# Swapping side chains on a nanobody against a ParB partition protein

The starting design is a 126-residue nanobody, modelled with all three of its CDR loops against a ParB/RepB/Spo0J family partition protein from Bifidobacterium.

The target sequence, which may be a single domain: MSNYQSDQIKLINTSLIDPHPDNPRKQIGDVTDLAASIKANGLLSPLSVVPHGQRYRVIAGHRRLAACKQAGTGAVPCFVLDLDPLQQLEAMVTENCQREQLTTMEEADAIQG

The starting nanobody: EVQLVESGGGLVQAGDSLRLSCTASGRTSSIIGTAWFRQAPGKEREFVSVISSDEGYTDYADSVRGRFSISADSAKNTVYLQMNSLKPEDTAVYYCAVKLPNKRGKLTRPSAYSHWGQGTQVTVSS

Modelled complex:
Amino acid sequence: MSNYQSDQIKLINTSLIDPHPDNPRKQIGDVTDLAASIKANGLLSPLSVVPHGQRYRVIAGHRRLAACKQAGTGAVPCFVLDLDPLQQLEAMVTENCQREQLTTMEEADAIQG
Amino acid sequence: EVQLVESGGGLVQAGDSLRLSCTASGRTSSIIGTAWFRQAPGKEREFVSVISSDEGYTDYADSVRGRFSISADSAKNTVYLQMNSLKPEDTAVYYCAVKLPNKRGKLTRPSAYSHWGQGTQVTVSS
């Protein structure tokens, strides 16, 4: 289960934020439309990250990170989480499962419609 | 419940320097960034500079880059704007603003900020 309660939300330079190397989903896809939206409106949903040395790793928001970098965004709001490596993997898996479930429900709704 | 007080404005000649201060009080632990905006007569409020509360990120409008420097003293809950090589075009009321986590949008837009000071006048004579 993802924990969005953190010690604080911080503005973090996207240049210090990396995709998580153990992210179970390796496909980011085309982020061109998302990047255009972020360039126009800023990042509206904070990323979830964990510290790693002087840098940060994404737990939730890999597509948004890629879009921010494509848009040339500087700092973005981030939830900074305190998770050990197993908790990080569990959080990424939980986020991916929740997204998969929403997509399936959206497809079912469209078929009914 | 965040209050901001700007100070340090005044009348100076072109080429002079000024340092503005923005001191925050109240529930300051939730502040994640502080910015300066300015508004010249008849113009819209425009972005000048921003600093993240951990001081790891700063940015500047192109018109002031290289002349202005933003910094913070967290022990005093104060953010400074050092303005060097001032020009008549810098004449404006300068406002500090703080960003709380619930405000969204681009850091260069006033809508990204939750609380504003009353402003301090900077006048640069030619």
């Amino acid at each position: 289960m993802s924990n969005y309660q953190s010690d604080q939300i911080k503005l973090i330079n996207t240049s210090l934020i990396d995709p998580h190397p153990d992210n179970p989903r390796k496909q980011i896809g085309d982020v061109t439309d998302l990047a255009a939206s972020i360039k126009a409106n800023g990042l509206l949903s904070p990323l979830s990250v964990v510290p790693h040395g002087q840098r940060y790793r994404v737990i939730a928001g890999h597509r948004r990170l890629a879009a921010c970098k494509q848009a040339g965004t500087g700092a973005v709001p981030c939830f900074v989480l305190d998770l050990d490596p197993l908790q990080q993997l569990e959080a990424m898996v939980t986020e991916n499962c929740q997204r998969e479930q929403l997509t399936t429900m959206e497809e079912a709704d469209a078929i009914q419609g | 419940e965040v209050q901001l007080v700007e100070s340090g404005g005044g009348l100076v000649q072109a080429g002079d320097s000024l340092r503005l201060s923005c001191t925050a009080s109240g529930r300051t632990s939730s502040i994640i960034g502080t910015a300066w905006f300015r508004q010249a007569p008849g113009k819209e409020r425009e972005f000048v500079s921003v600093i993240s509360s951990d001081e790891g990120y700063t940015d500047y409008a192109d018109s002031v880059r290289g002349r202005f420097s933003i910094s913070a003293d967290s022990a005093k809950n104060t953010v400074y704007l050092q303005m060097n090589s001032l020009k008549p075009e810098d004449t404006a009321v300068y406002y500090c603003a703080v960003k709380l986590p619930n405000k969204r949008g681009k850091l260069t837009r006033p809508s990204a900020y939750s609380h504003w000071g009353q402003g301090t006048q900077v006048t640069v004579s030619s």

Residues are numbered sequentially along each chain, with no antibody numbering scheme. The nanobody gathers around a target strand carrying the hydrophobic I9 and L11. CDR1 rests on both, CDR2 extends to target K10, N13, G74 and A75, and CDR3 reaches the target's helical K39–N41 stretch and loop residue L44.

Each round makes one or more swaps in the working design, the best version so far. All structures and effects here are computed predictions, untested by experiment.

## Round 1: I32→F

In CDR1, I32 lies against target I9 and L11. After I32→F, predicted affinity is much lower. The variant has no reliable placement on the target, leaving no contacts to explain why phenylalanine fares badly in this sequence. The starting design stays.

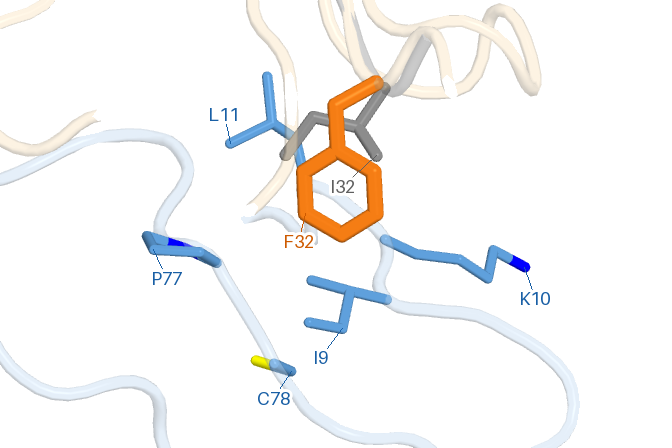
I32→F overlaid on the earlier pose, with the old side chain gray, the new one orange and target I9, K10, L11, P77 and C78 blue. The close-ups each come from a single predicted structure, whose polar contacts are dashed; the discussion ignores those that don't recur across predictions.

## Round 2: L107→W

L107 in CDR3 rests on target L11. When introduced into this binder, L107→W severely impairs modelled binding. No convincing complex forms, perhaps because tryptophan's double ring is too bulky for the space beside L11. Leucine stays.

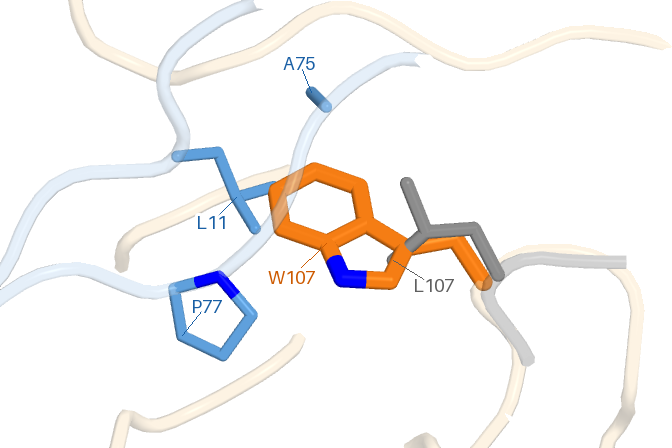
L107→W overlaid on the earlier pose, beside target L11, A75 and P77.

## Round 3: P101→L/R109→N

Within CDR3, P101 contacts target I9, while R109 only grazes target A40. P101→L/R109→N produces far weaker predicted binding and is dropped. The binding geometry becomes uncertain. Losing proline's rigidity may loosen the loop, although either swap could be responsible.

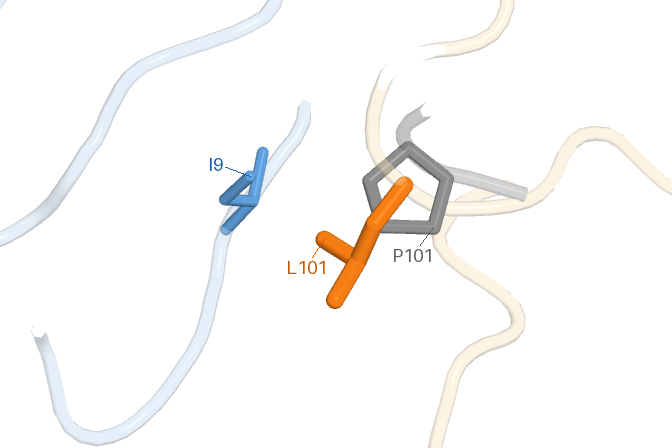
P101→L overlaid on the earlier pose, next to target I9.

## Round 4: G56→S/K99→L

G56 in CDR2 has no consistent target contact, and K99 in CDR3 leans on target L11. The G56→S/K99→L pair improves computed affinity, and both swaps enter the working design.

S56 makes a backbone hydrogen bond to target N13, L99 keeps the L11 contact, and binder R104 now also meets target P46. Leucine plausibly suits a hydrophobic neighbour better than charged lysine does, but the swaps' contributions cannot be separated.

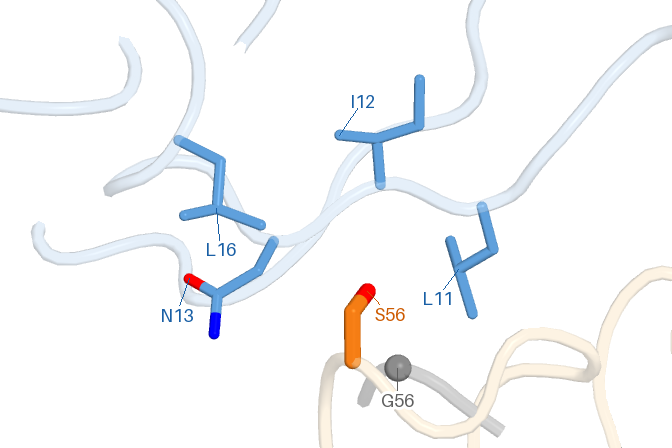
G56→S with target L11, I12, N13 and L16.

## Round 5: L99→S

The binder's new L99 sits against target L11. Swapped into the working design, L99→S sharply impairs predicted binding. No dependable pose remains, suggesting that small, polar serine lacks the hydrocarbon bulk that both leucine and lysine supply. L99 is kept.

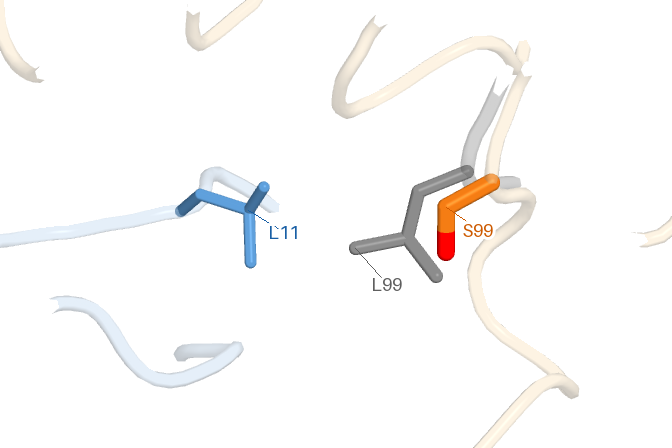
L99→S beside target L11.

## Round 6: P101→S/R104→P

Binder P101 touches target I9, while R104 lies along target L44 and P46 and hydrogen bonds to the L44 backbone. After P101→S/R104→P, expected affinity is far lower, and neither swap is kept. The nanobody finds no clear placement. Removing one proline and adding another may reshape CDR3, and proline cannot reproduce arginine's hydrogen bond.

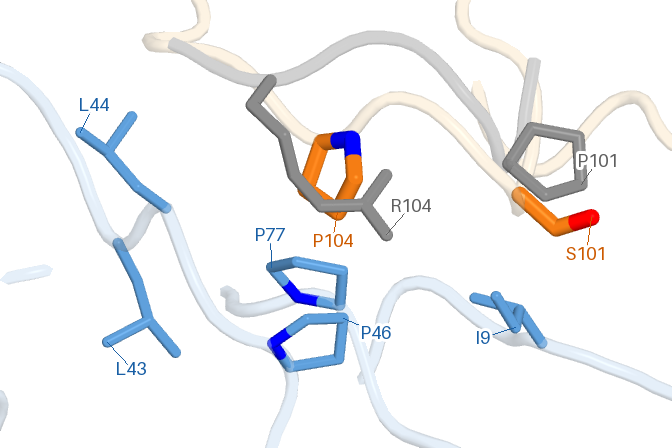
P101→S/R104→P overlaid on the earlier pose, with target I9, L44, P46 and P77.

## Round 7: Y57→Q

Y57 in CDR2 covers target N13, G74 and A75. Introducing Y57→Q greatly impairs modelled binding. The complex is no longer well defined. Glutamine is polar, like tyrosine's tip, but probably cannot replace the broad ring lying over those small target residues. Tyrosine stays.

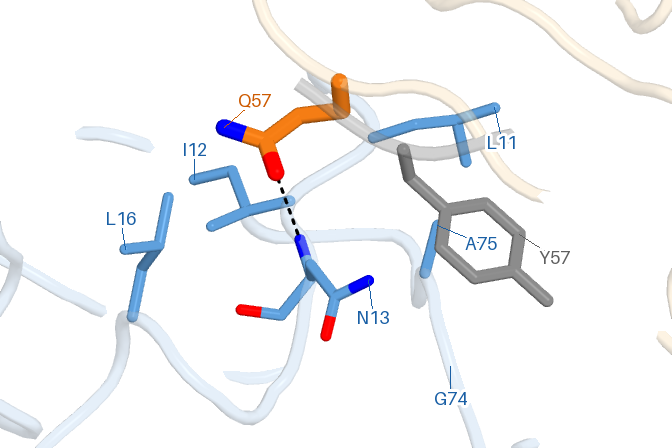
Y57→Q with target residues including N13, G74 and A75.

## Round 8: R104→Y

Binder R104 contacts target L44 and P46, with a hydrogen bond to the L44 backbone. What R104→Y produces is tighter predicted binding, and it joins the working design.

Y104 keeps both neighbours and adds target P77. Arginine's hydrogen bond disappears, as does the one between binder S56 and target N13. An aromatic ring against leucine and proline surfaces seems to be worth more here than those polar links.

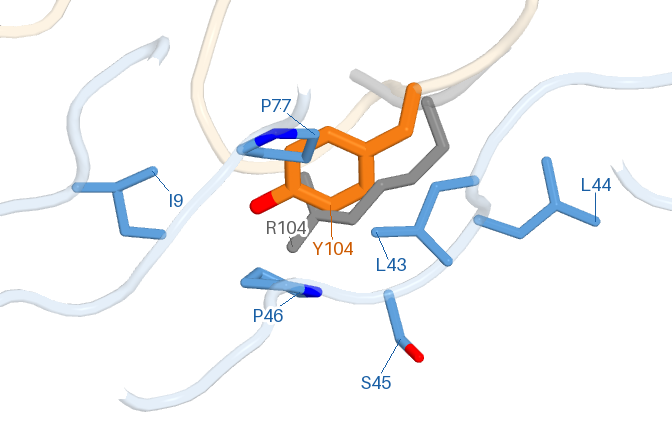
R104→Y among target I9, L43, L44, S45, P46 and P77.

## Round 9: Y104→F/T108→Y

In CDR3, Y104 rests on target L44, P46 and P77, whereas T108 makes no lasting contact. The Y104→F/T108→Y pair weakens computed affinity and is set aside. F104 touches the same residues and Y108 gains no stable partner, so the contacts do not explain the loss. Either the missing hydroxyl or the added bulk could matter.

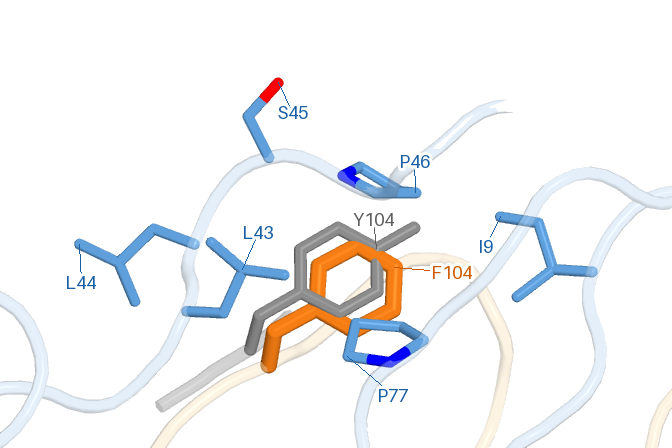
Y104→F with target residues including L44, P46 and P77.

## Round 10: L107→Y

Binder L107 presses against target L11. Placed in the working design, L107→Y impairs predicted binding. Y107 merely brushes target G74 and A75, and both it and binder L99 lose touch with L11. As with tryptophan, a large ring appears to fit poorly here, and leucine remains.

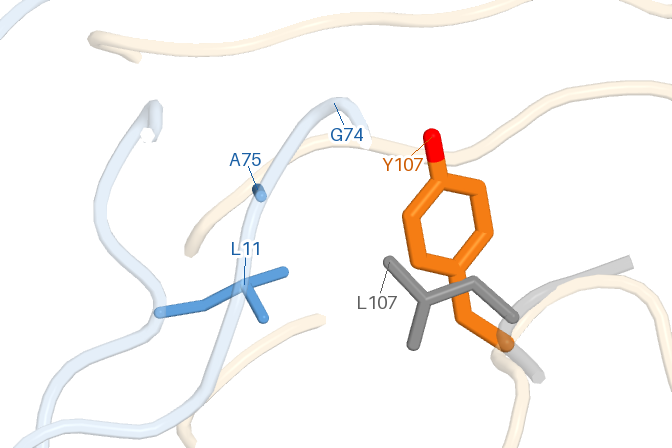
L107→Y near target L11, G74 and A75.

## Round 11: Y57→M

Binder Y57 still spans target N13, G74 and A75. After Y57→M, modelled affinity is much lower, so the swap is discarded. No trustworthy pose emerges. With both glutamine and methionine falling short, the site probably favors tyrosine's flat shape over a flexible chain, whether polar or greasy.

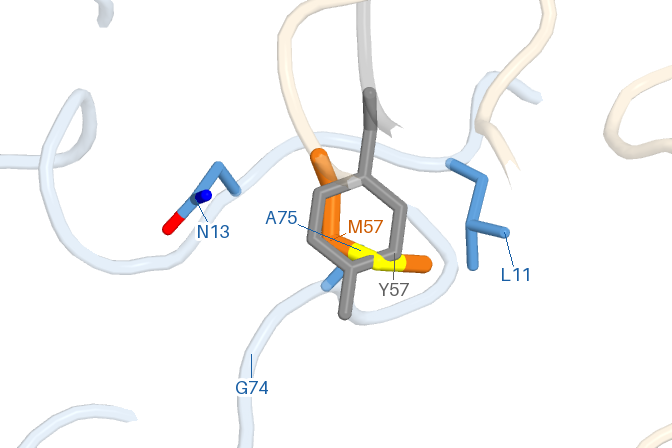
Y57→M beside target L11, N13, G74 and A75.

## Round 12: I32→V/L107→M

At this stage binder I32 touches only target I9, and L107 touches target L11. Introduced together, I32→V/L107→M strongly impairs predicted binding and is not carried forward.

V32 still meets I9, while M107 holds L11 and adds target A75, so the contacts offer little explanation. Valine's smaller volume or methionine's flexibility might make for a looser fit.

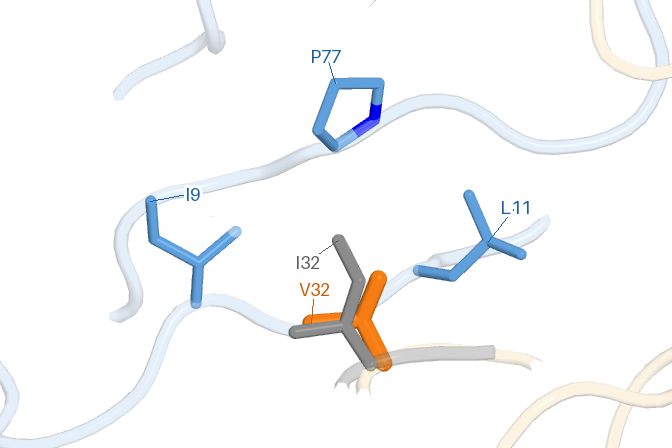
I32→V with target I9, L11 and P77.

## Round 13: Y104→D

The ring of binder Y104 lies on target L44, P46 and P77. Y104→D yields far weaker computed binding. The variant cannot be placed with confidence. Aspartate is short and charged, and likely pays to shed water against this nonpolar patch while covering little of it. Y104 stays.

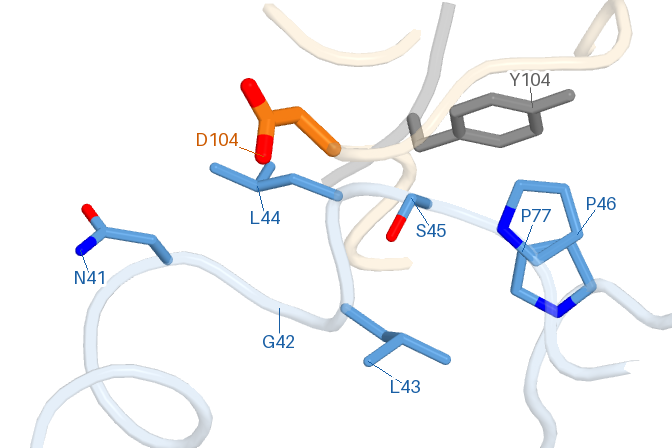
Y104→D overlaid on the earlier pose, with target N41 through P46 and P77.

## Round 14: G105→L

G105 in CDR3 skims target N41, G42, L43 and L44. G105→L greatly weakens expected affinity, and glycine is retained.

L105 grazes only N41 and G42. Binder S56 regains its hydrogen bond to target N13, and the Y104 backbone bonds to that of target L43, but these do not compensate. Having no side chain may be what lets glycine settle close to the target loop.

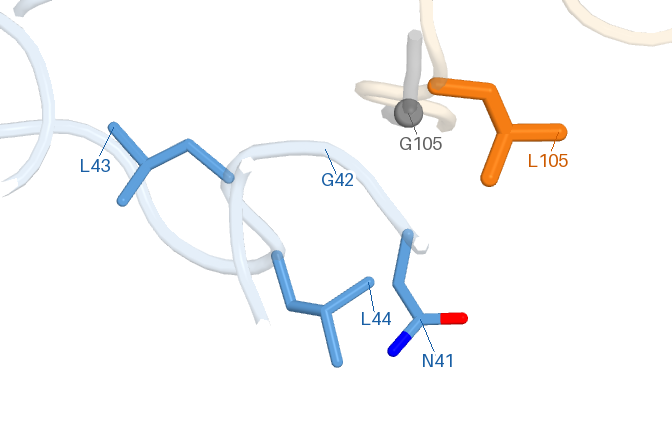
G105→L beside target N41, G42, L43 and L44.

## Round 15: I32→F

Binder I32 contacts target I9, now in a design carrying S56, L99 and Y104. Swapped into this working design, I32→F boosts predicted binding and is adopted.

F32 spreads across target I9, K10, L11 and P77, although binder L99 loses its L11 contact. The same swap is strongly unfavorable in round 1. The intervening swaps presumably seat the nanobody so that the ring can use this surface, though which of them matters is unresolved.

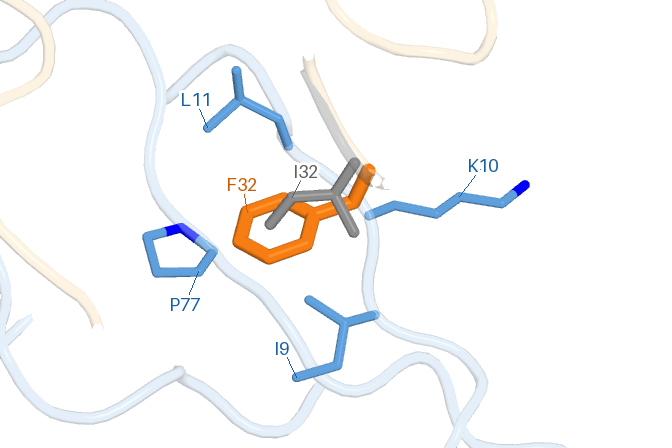
I32→F with target I9, K10, L11 and P77.

## Round 16: S52→I/Y104→F

S52 in CDR2 touches target L11, and binder Y104 meets target L44, P46 and P77. After S52→I/Y104→F, modelled affinity is far lower, and both swaps are dropped. There is no reliable bound arrangement. Branched isoleucine may crowd L11, or tyrosine's hydroxyl may matter, since both pairs containing Y104→F lose ground. Neither pair isolates that swap.

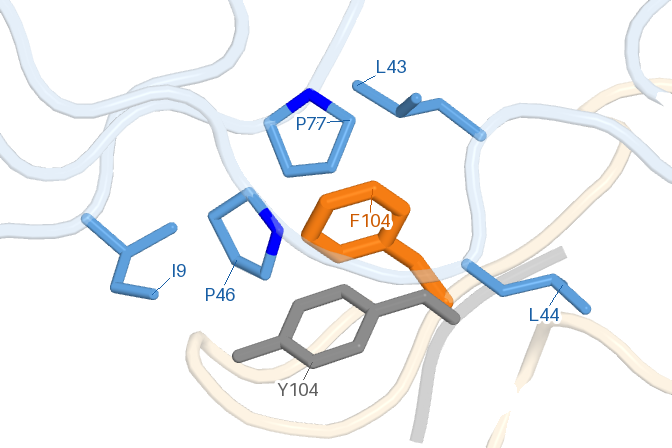
Y104→F overlaid on the earlier pose, near target I9, L43, L44, P46 and P77.

## Round 17: F32→D/D54→E

Binder F32 covers target I9, K10, L11 and P77. D54 in CDR2, which forms a salt bridge with K10 in the starting design, now scarcely reaches it. Introducing F32→D/D54→E severely impairs predicted binding, so the working design stands.

No clear pose survives. A charge replacing the ring on a largely hydrophobic surface is the likelier cause, but the longer acid at position 54 could contribute.

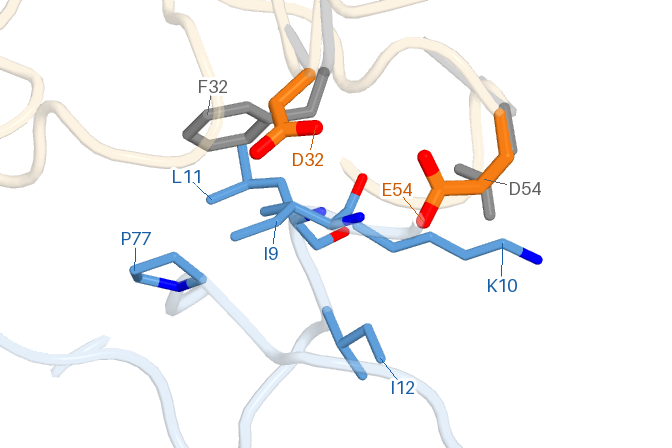
F32→D/D54→E overlaid on the earlier pose, with target I9 through I12 and P77.

## Round 18: F32→L/P101→L

Binder F32 and P101 share target I9, with F32 also reaching target K10, L11 and P77. F32→L/P101→L produces much weaker computed binding and is not kept.

L32 retains only I9, and L101 has no stable contact, though binder L99 returns to L11. The loss probably reflects reduced coverage of the strand, a less rigid CDR3, or both.

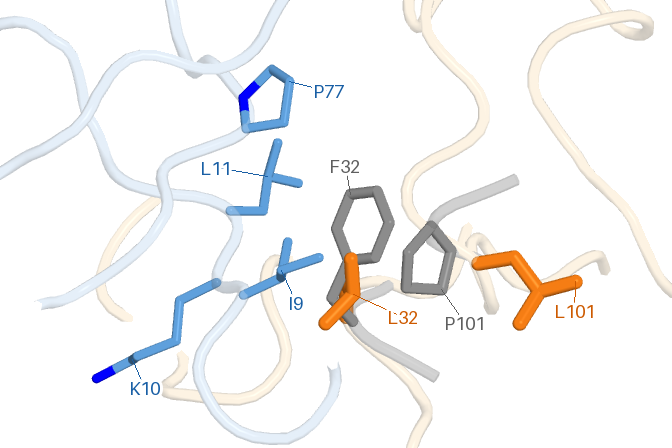
F32→L/P101→L beside target I9, K10, L11 and P77.

## The final design: I32→F/G56→S/K99→L/R104→Y

The best design comes from round 15. It is predicted to bind far better than the start, with a confidently modelled interface.

Its sequence: EVQLVESGGGLVQAGDSLRLSCTASGRTSSIFGTAWFRQAPGKEREFVSVISSDESYTDYADSVRGRFSISADSAKNTVYLQMNSLKPEDTAVYYCAVLLPNKYGKLTRPSAYSHWGQGTQVTVSS

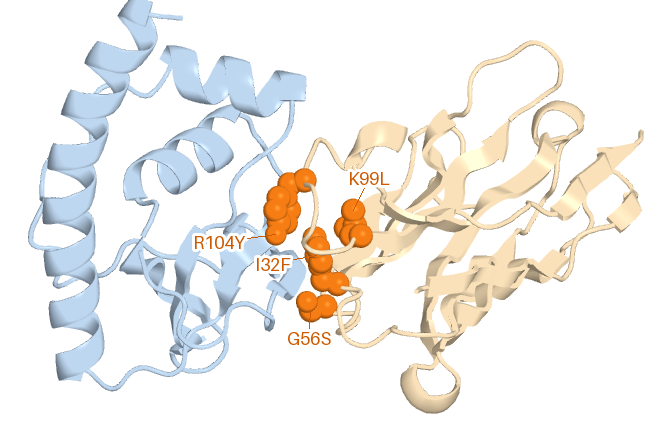
The whole final complex, with the target pale blue, the binder pale orange and the side chains of F32, S56, L99 and Y104 as orange spheres.

## What this target wants

The predictions favor aromatic side chains at three binder positions: F32 across target I9, K10, L11 and P77, Y57 over target N13, G74 and A75, and Y104 against target L44, P46 and P77. The benefit of F32 depends on context, appearing in the design that already carries S56, L99 and Y104, even though S56 and L99 end up without firm target contacts.

Around the rings, the models favor modest side chains: binder L107 and S52 against target L11, P101 against target I9, and glycine at 105 beside the target loop. The case for S52 and P101 rests on paired swaps. Binder K106, never varied, hydrogen bonds to the backbones of target K39 and N41.

The predictions argue against acids on the hydrophobic patches at binder positions 32 and 104, flexible replacements for Y57, serine at 99, bulk at 105 and large rings at 107. Overall, they favor well-fitted nonpolar contact over extra hydrogen bonds.